Engineer: An arginine stands out on one strand of this target, a GIY-YIG nuclease family protein from Nonomuraea, with more arginines and lysines around it. Our binder is a 78-residue minibinder.

Target: MTIASTTLTPGVYKLDGRLYAVKNSRRYTGKQDIKRLEVRRGKLYRRMVSPTVIERLAPELHITLEDAVAFGEQHHFCCMCGRALRAEASIAKAIGPVCEKRIKEATGQ

Starting binder: HRSRKYYKKLGLVLEMEKDKNDTIYIDLYKKKGDKKEPLSEKLFKKYYKHQDKVIDKVEDDDLKEYEKYFDEFVKELQ

Folding the sequences together gives this model.
Amino acid sequence: MTIASTTLTPGVYKLDGRLYAVKNSRRYTGKQDIKRLEVRRGKLYRRMVSPTVIERLAPELHITLEDAVAFGEQHHFCCMCGRALRAEASIAKAIGPVCEKRIKEATGQ
Amino acid sequence: HRSRKYYKKLGLVLEMEKDKNDTIYIDLYKKKGDKKEPLSEKLFKKYYKHQDKVIDKVEDDDLKEYEKYFDEFVKELQ
Repeated sequence: MTIASTTLTPGVYKLDGRLYAVKNSRRYTGKQDIKRLEVRRGKLYRRMVSPTVIERLAPELHITLEDAVAFGEQHHFCCMCGRALRAEASIAKAIGPVCEKRIKEATGQ
Repeated sequence: HRSRKYYKKLGLVLEMEKDKNDTIYIDLYKKKGDKKEPLSEKLFKKYYKHQDKVIDKVEDDDLKEYEKYFDEFVKELQ
């Protein structure tokens, strides 16, 4: 199930070494769409998430800047927005300024 | 590009989308009327294992090829 009633700050969460993207649903007001992020063969996938994982997500699990930068360095995608990091300057930064600001606001960093 | 396929006998909907960032969304859910319902834990586990294999087999993210593999999955459930 990818729709939940929990009220999490939209963003990316880390649980058991896996990343989960949380977005507010455009179709269902007050609901959130939650997907697991996976990178395979240079492509970013957003896969469905089991209800047991959804119940375990909590605000303190929001991705840190360090982990988001590591994701970008390893996979060449911004984990927050899903953009591919193709230009050399973008790859070196590993995360864009808008997404960096979102993480700092969500985590207090 | 977007693909949506409804398996009426089972009440299942397969949705796939490739957005402008080439991010691939794959979702399988149960539908009752207008409501989107979760899969049973057993069906979720079966689907998740099947999806793992499909992702590794499809080249160039051809959504029609993804549909073919999910047709096979649905057939095995019946």

Analyst: That arginine is R47. Binder helix 1 lies against it, while binder strand 3 pairs with target L44 and R46. Every structure and outcome here is a computational prediction, not an assay result.

Engineer: Binder loop residue D61 forms a salt bridge with target K43 and a hydrogen bond with Y45. True or false: D to Q at position 61 would outperform the starting design.

Analyst: False, they are predicted to tie. Q61 only rests against K43, so those polar links seem dispensable. The start remains the working design.

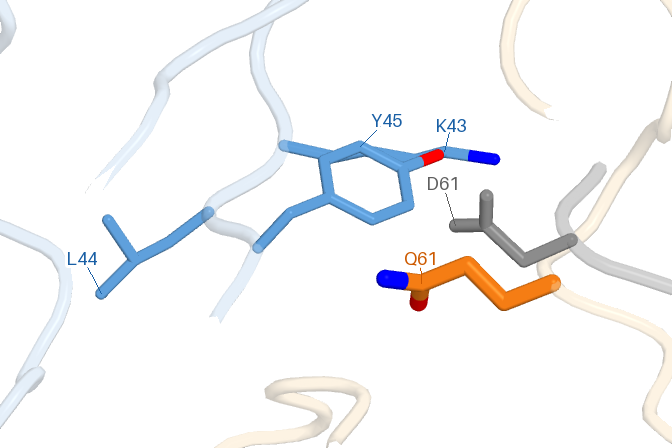
D to Q at position 61 beside target K43, L44 and Y45, with the old side chain gray, the new one orange and target residues blue. Throughout, dashed lines are the polar contacts of just the one model drawn; some don't hold up in repeat predictions, and the text doesn't count them.

Engineer: Next come I to Y at position 26, D to I at 27 and D to Y at 52. On strand 3, I26 grazes target R46 to M48 and D27 touches K35; helix residue D52 pairs with R40 and R47. Is binding predicted to strengthen or weaken?

Analyst: To weaken greatly, with no reliable placement of the binder. Removing an acid from two arginines may hurt, but no mutation is isolated.

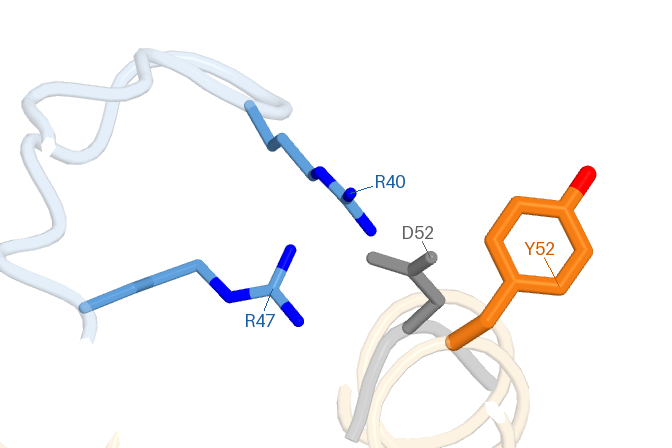
D to Y at position 52, overlaid on the earlier pose, with target R40 and R47.

Engineer: Binder loop residue P38 touches target M1. Is P to W at position 38 favourable or unfavourable?

Analyst: Neither; the prediction looks neutral. The larger ring also reaches target P51 and I54, but lost contacts at binder D27 and D61 may offset that. Proline stays.

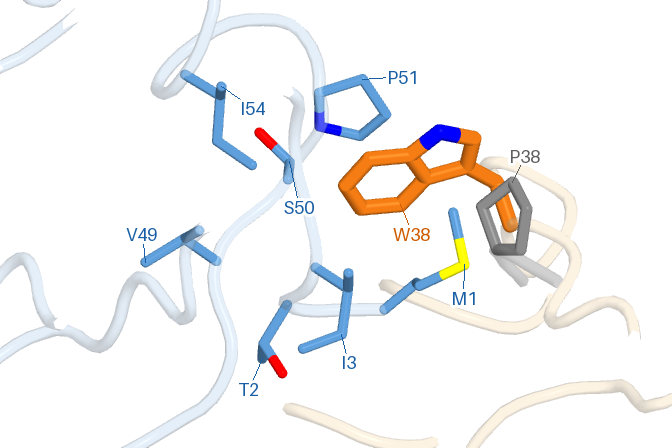
P to W at position 38 near target M1, P51 and I54.

Engineer: In helix 1, Q51 hydrogen-bonds to target R47. What would you anticipate from Q to D at position 51?

Analyst: A predicted improvement. D51 makes a salt bridge with R47, and binder Y48 gains a hydrogen bond to it. A negative charge probably suits this arginine better than a neutral amide. This becomes the working design.

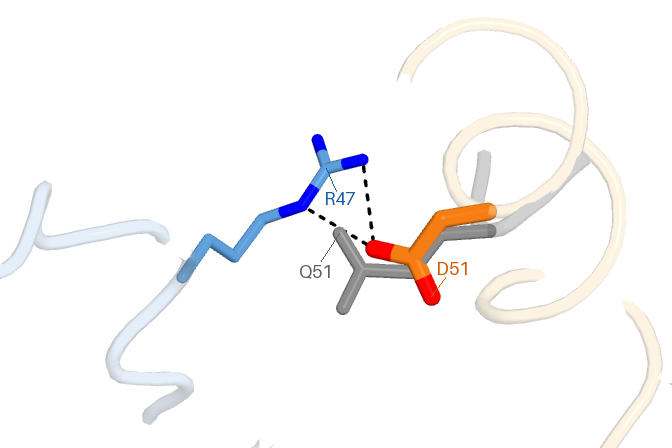
Q to D at position 51 with target R47.

Engineer: Take F to A at position 44, V to T at 58 and E to R at 59. Helix residue F44 covers target M48, V49 and S50; in the loop, V58 brushes R41 and E59 pairs with its charge. True or false: this mutant would outperform the working design.

Analyst: False, it is predicted to underperform. A44 only grazes target P51, T58 has no lasting contact, and R59 loses the salt bridge. Lost packing and charge reversal could both contribute.

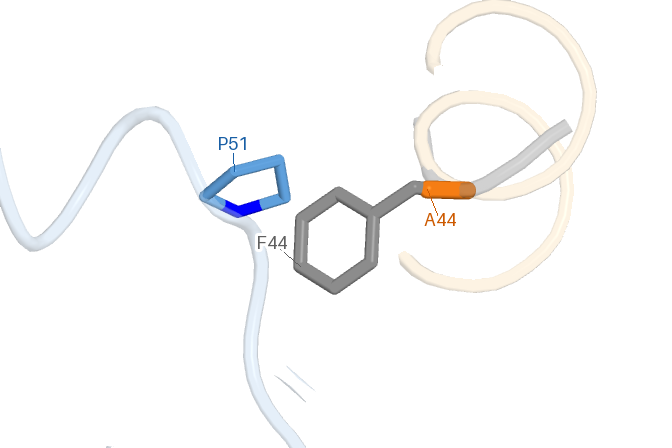
F to A at position 44 near target P51, with the old binder overlaid on the new pose.

Engineer: Now F to Y at position 44, Y to R at 47 and D to F at 61. Binder F44 and Y47 both lean on target M48, and D61 pairs with K43. Stronger or weaker binding?

Analyst: Predicted to be weaker. Y44 reaches target M1, T2 and P51, binder R47 still touches M48, and F61 meets Y45. But the binder shifts, and its Y48 loses hydrogen bonds to R36, E38 and R47. The new contacts apparently don't compensate.

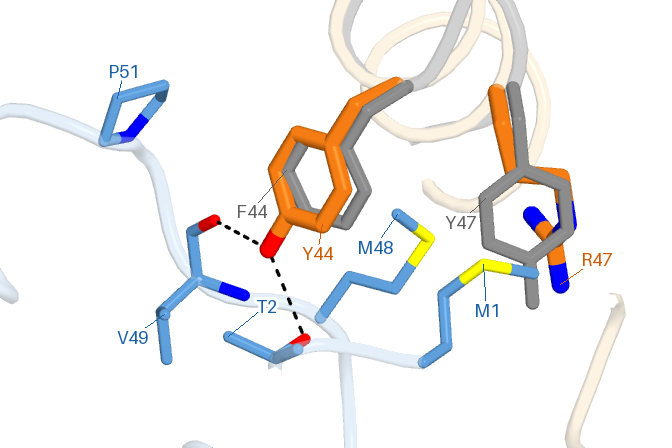
F to Y at position 44 and Y to R at 47 near target M1, M48, V49 and P51, with the old binder overlaid on the new pose.

Engineer: Consider K to E at position 36, L to I at 39 and E to Q at 41. K36, on strand 4, sits near target R27's like charge; loop residue L39 contacts M48; helix residue E41 skims T52. Favourable or unfavourable?

Analyst: Strongly unfavourable in the prediction, with no dependable complex. Those few contacts don't explain it.

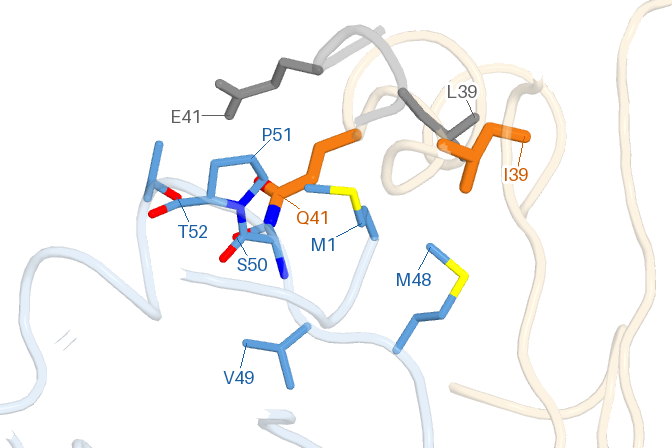
E to Q at position 41 and L to I at 39, overlaid on the earlier pose, near target M48 and T52.

Engineer: What do you anticipate from T to D at position 23, E to I at 37 and F to Q at 44? On the strands, T23 lies against target L44 and R46, and E37 grazes M1. F44 covers M48 to S50.

Analyst: A steep predicted decline, with no convincing bound arrangement. Replacing the nonpolar ring with an amide may matter, though any of the three could be responsible.

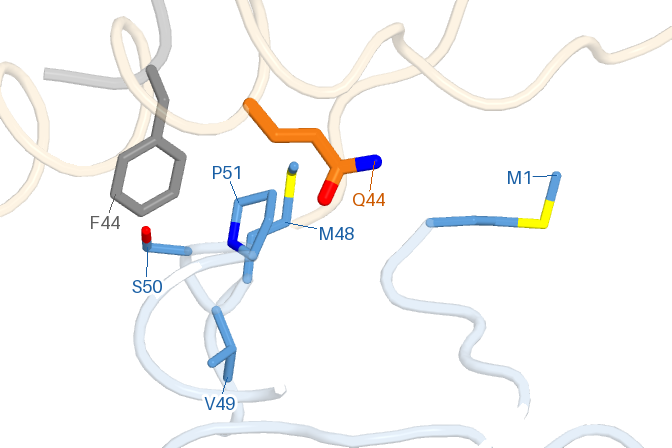
F to Q at position 44 near target M48, V49 and S50.

Engineer: True or false: T to E at position 23 alone, against target L44 and R46, would beat the working design.

Analyst: False, it is expected to underperform. E23 gains salt bridges with target K23 and R46 but gives up the packing on L44. Close fit may matter more here than charge.

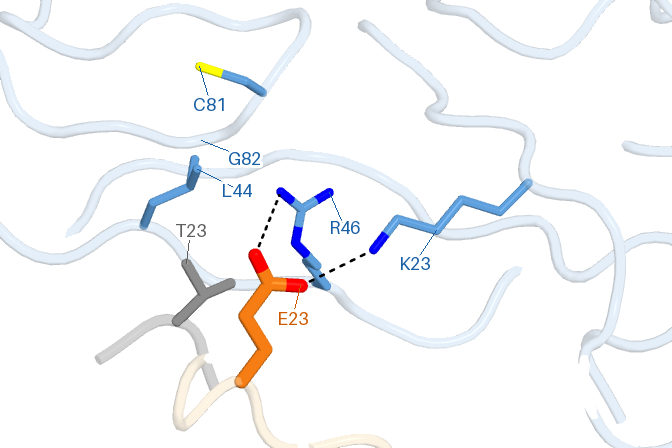
T to E at position 23 with target K23, L44 and R46.

Engineer: Binder Y48, in helix 1, lies against target R47 and hydrogen-bonds to R36, E38 and R47. Does Y to W at position 48 strengthen or weaken binding?

Analyst: Neither; predicted binding stays about the same. W48 loses the hydrogen bonds but rests on both arginines, so a broad aromatic face may substitute for them. Tyrosine stays.

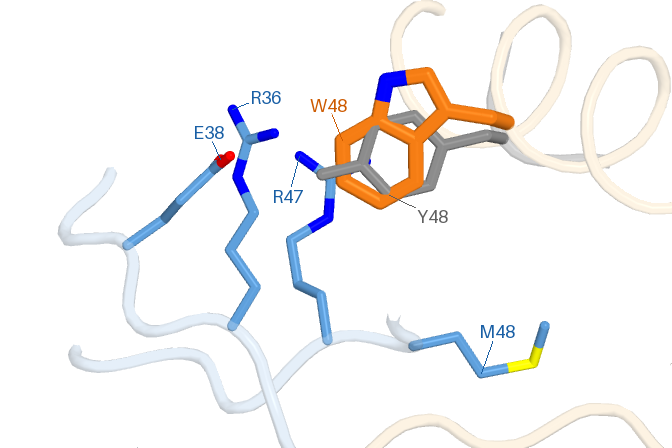
Y to W at position 48 with target R36, E38 and R47.

Engineer: With those same tyrosine contacts at stake, is Y to H at position 48 favourable or unfavourable?

Analyst: Unfavourable, by prediction. H48 keeps only a hydrogen bond to target R36. The smaller ring seems to supply neither tyrosine's network nor tryptophan's packing.

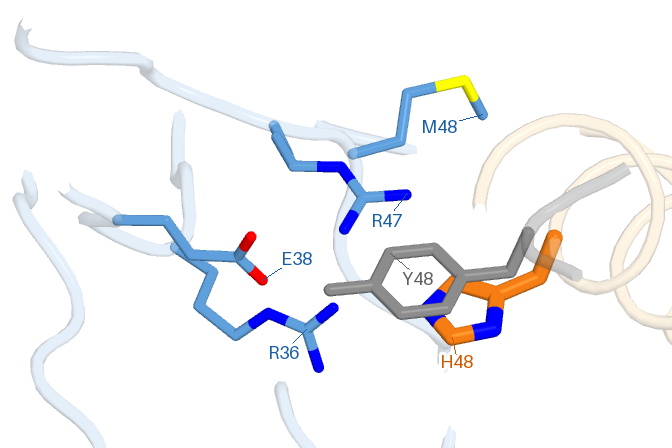
Y to H at position 48 with target R36, E38 and R47.

Engineer: Binder E41 only skims target T52. What would you expect from E to K at position 41?

Analyst: A large predicted decline, with the binder's position left uncertain. Its one light contact doesn't account for that. The earlier mutant carrying Q41 also lacked this acid, so negative charge may help against a basic target or stabilize the binder itself.

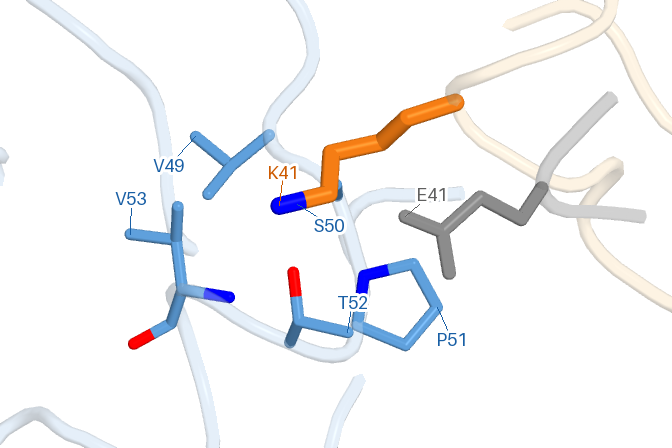
E to K at position 41, overlaid on the earlier pose, near target S50, P51 and T52.

Engineer: Binder I26 lightly touches target K35, R46 and M48. True or false: I to Q at position 26 would outperform the working design.

Analyst: False, it is predicted to fall far behind, with no credible docking. Isoleucine favors strands and may support the binder's fold. That would also fit the mutant carrying Y26, but it is inference.

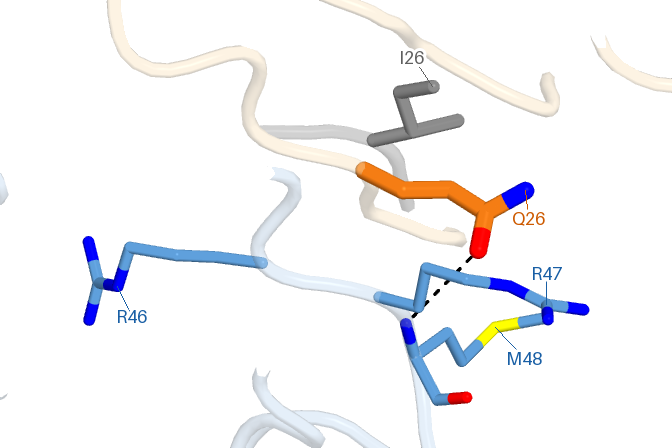
I to Q at position 26 near target R46, R47 and M48.

Engineer: Back to binder T23, against target L44 and R46. Does T to N at position 23 strengthen or weaken binding?

Analyst: It is predicted to strengthen it greatly. N23 keeps both contacts and adds hydrogen bonds to R46 and the backbone of G82. A short amide can both donate and accept, which may let it tie strand to loop where the acids fare poorly. This becomes the working design.

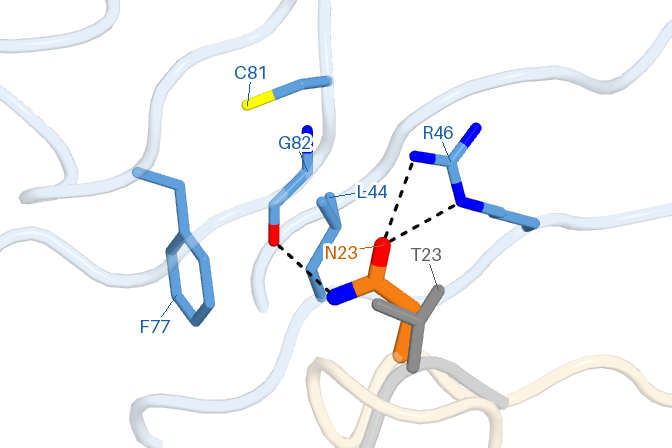
T to N at position 23 with target L44, R46 and G82.

Engineer: Take K to I at position 18, D to G at 27 and L to M at 28. K18, on strand 2, has no lasting target contact; D27 forms a salt bridge with K35; L28 pairs backbones with M1. Favourable or unfavourable?

Analyst: Favourable, as modelled. I18 stays clear of the target, G27 grazes M48, and M28 brushes M1 and M48. Binder D19 gains a salt bridge with R46 as Y25 leaves it. That rearrangement may help, but no single mutation can be credited. All three enter the working design.

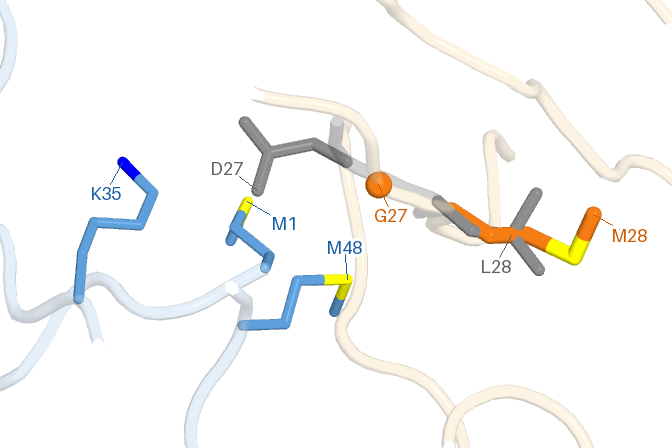
D to G at position 27 and L to M at 28 near target M1, K35 and M48.

Engineer: What do you anticipate from N to Y at position 21, I to P at 24 and F to E at 44? Loop residue N21 meets target C81 to R83, I24 pairs backbones with L44 and R46, and F44 covers M48 to S50.

Analyst: A severe predicted decline, with no trustworthy pose. Proline lacks the backbone NH used in strand pairing, and glutamate puts charge against a largely nonpolar patch. Their separate effects are unknown.

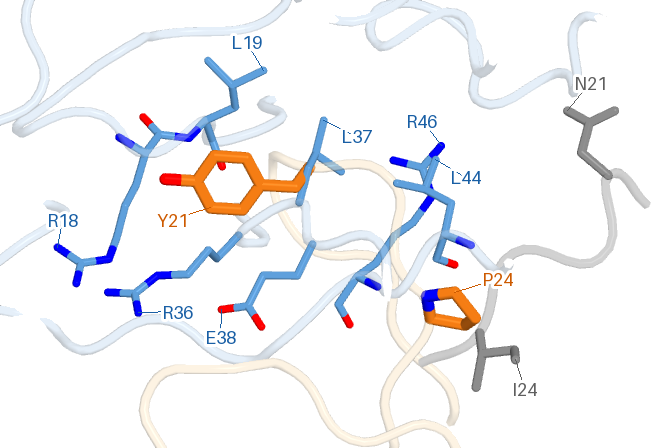
I to P at position 24 and N to Y at 21, overlaid on the earlier pose, with target L44 and R46.

Engineer: Which design is best overall?

Analyst: The one carrying I18, N23, G27, M28 and D51, predicted to bind far better than the start: HRSRKYYKKLGLVLEMEIDKNDNIYIGMYKKKGDKKEPLSEKLFKKYYKHDDKVIDKVEDDDLKEYEKYFDEFVKELQ

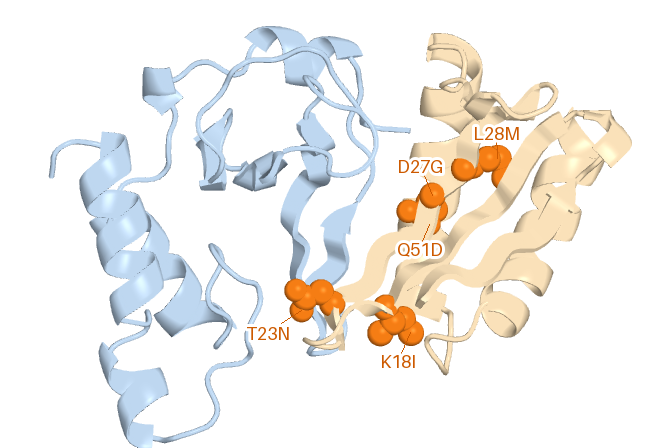
The final complex, target pale blue and binder pale orange, with side chains that differ from the start as orange spheres.

Engineer: What does this target want from a binder?

Analyst: The predictions favor acids facing its arginines: binder D51 and D52 at R47, D52 and D56 at R40, and D19 at R46. They favor a strand paired through I24, with a short amide at 23 reaching target G82. Position 48 suits a large aromatic, tyrosine or tryptophan. F44 over target M48 to S50 looks worth keeping, though it is only ever changed alongside other residues.

Keep binder I26 and E41 despite their light contacts. The predictions argue against glutamate at 23, glutamine at 26, lysine at 41 and histidine at 48. Even on this basic surface, a new salt bridge may not repay lost packing.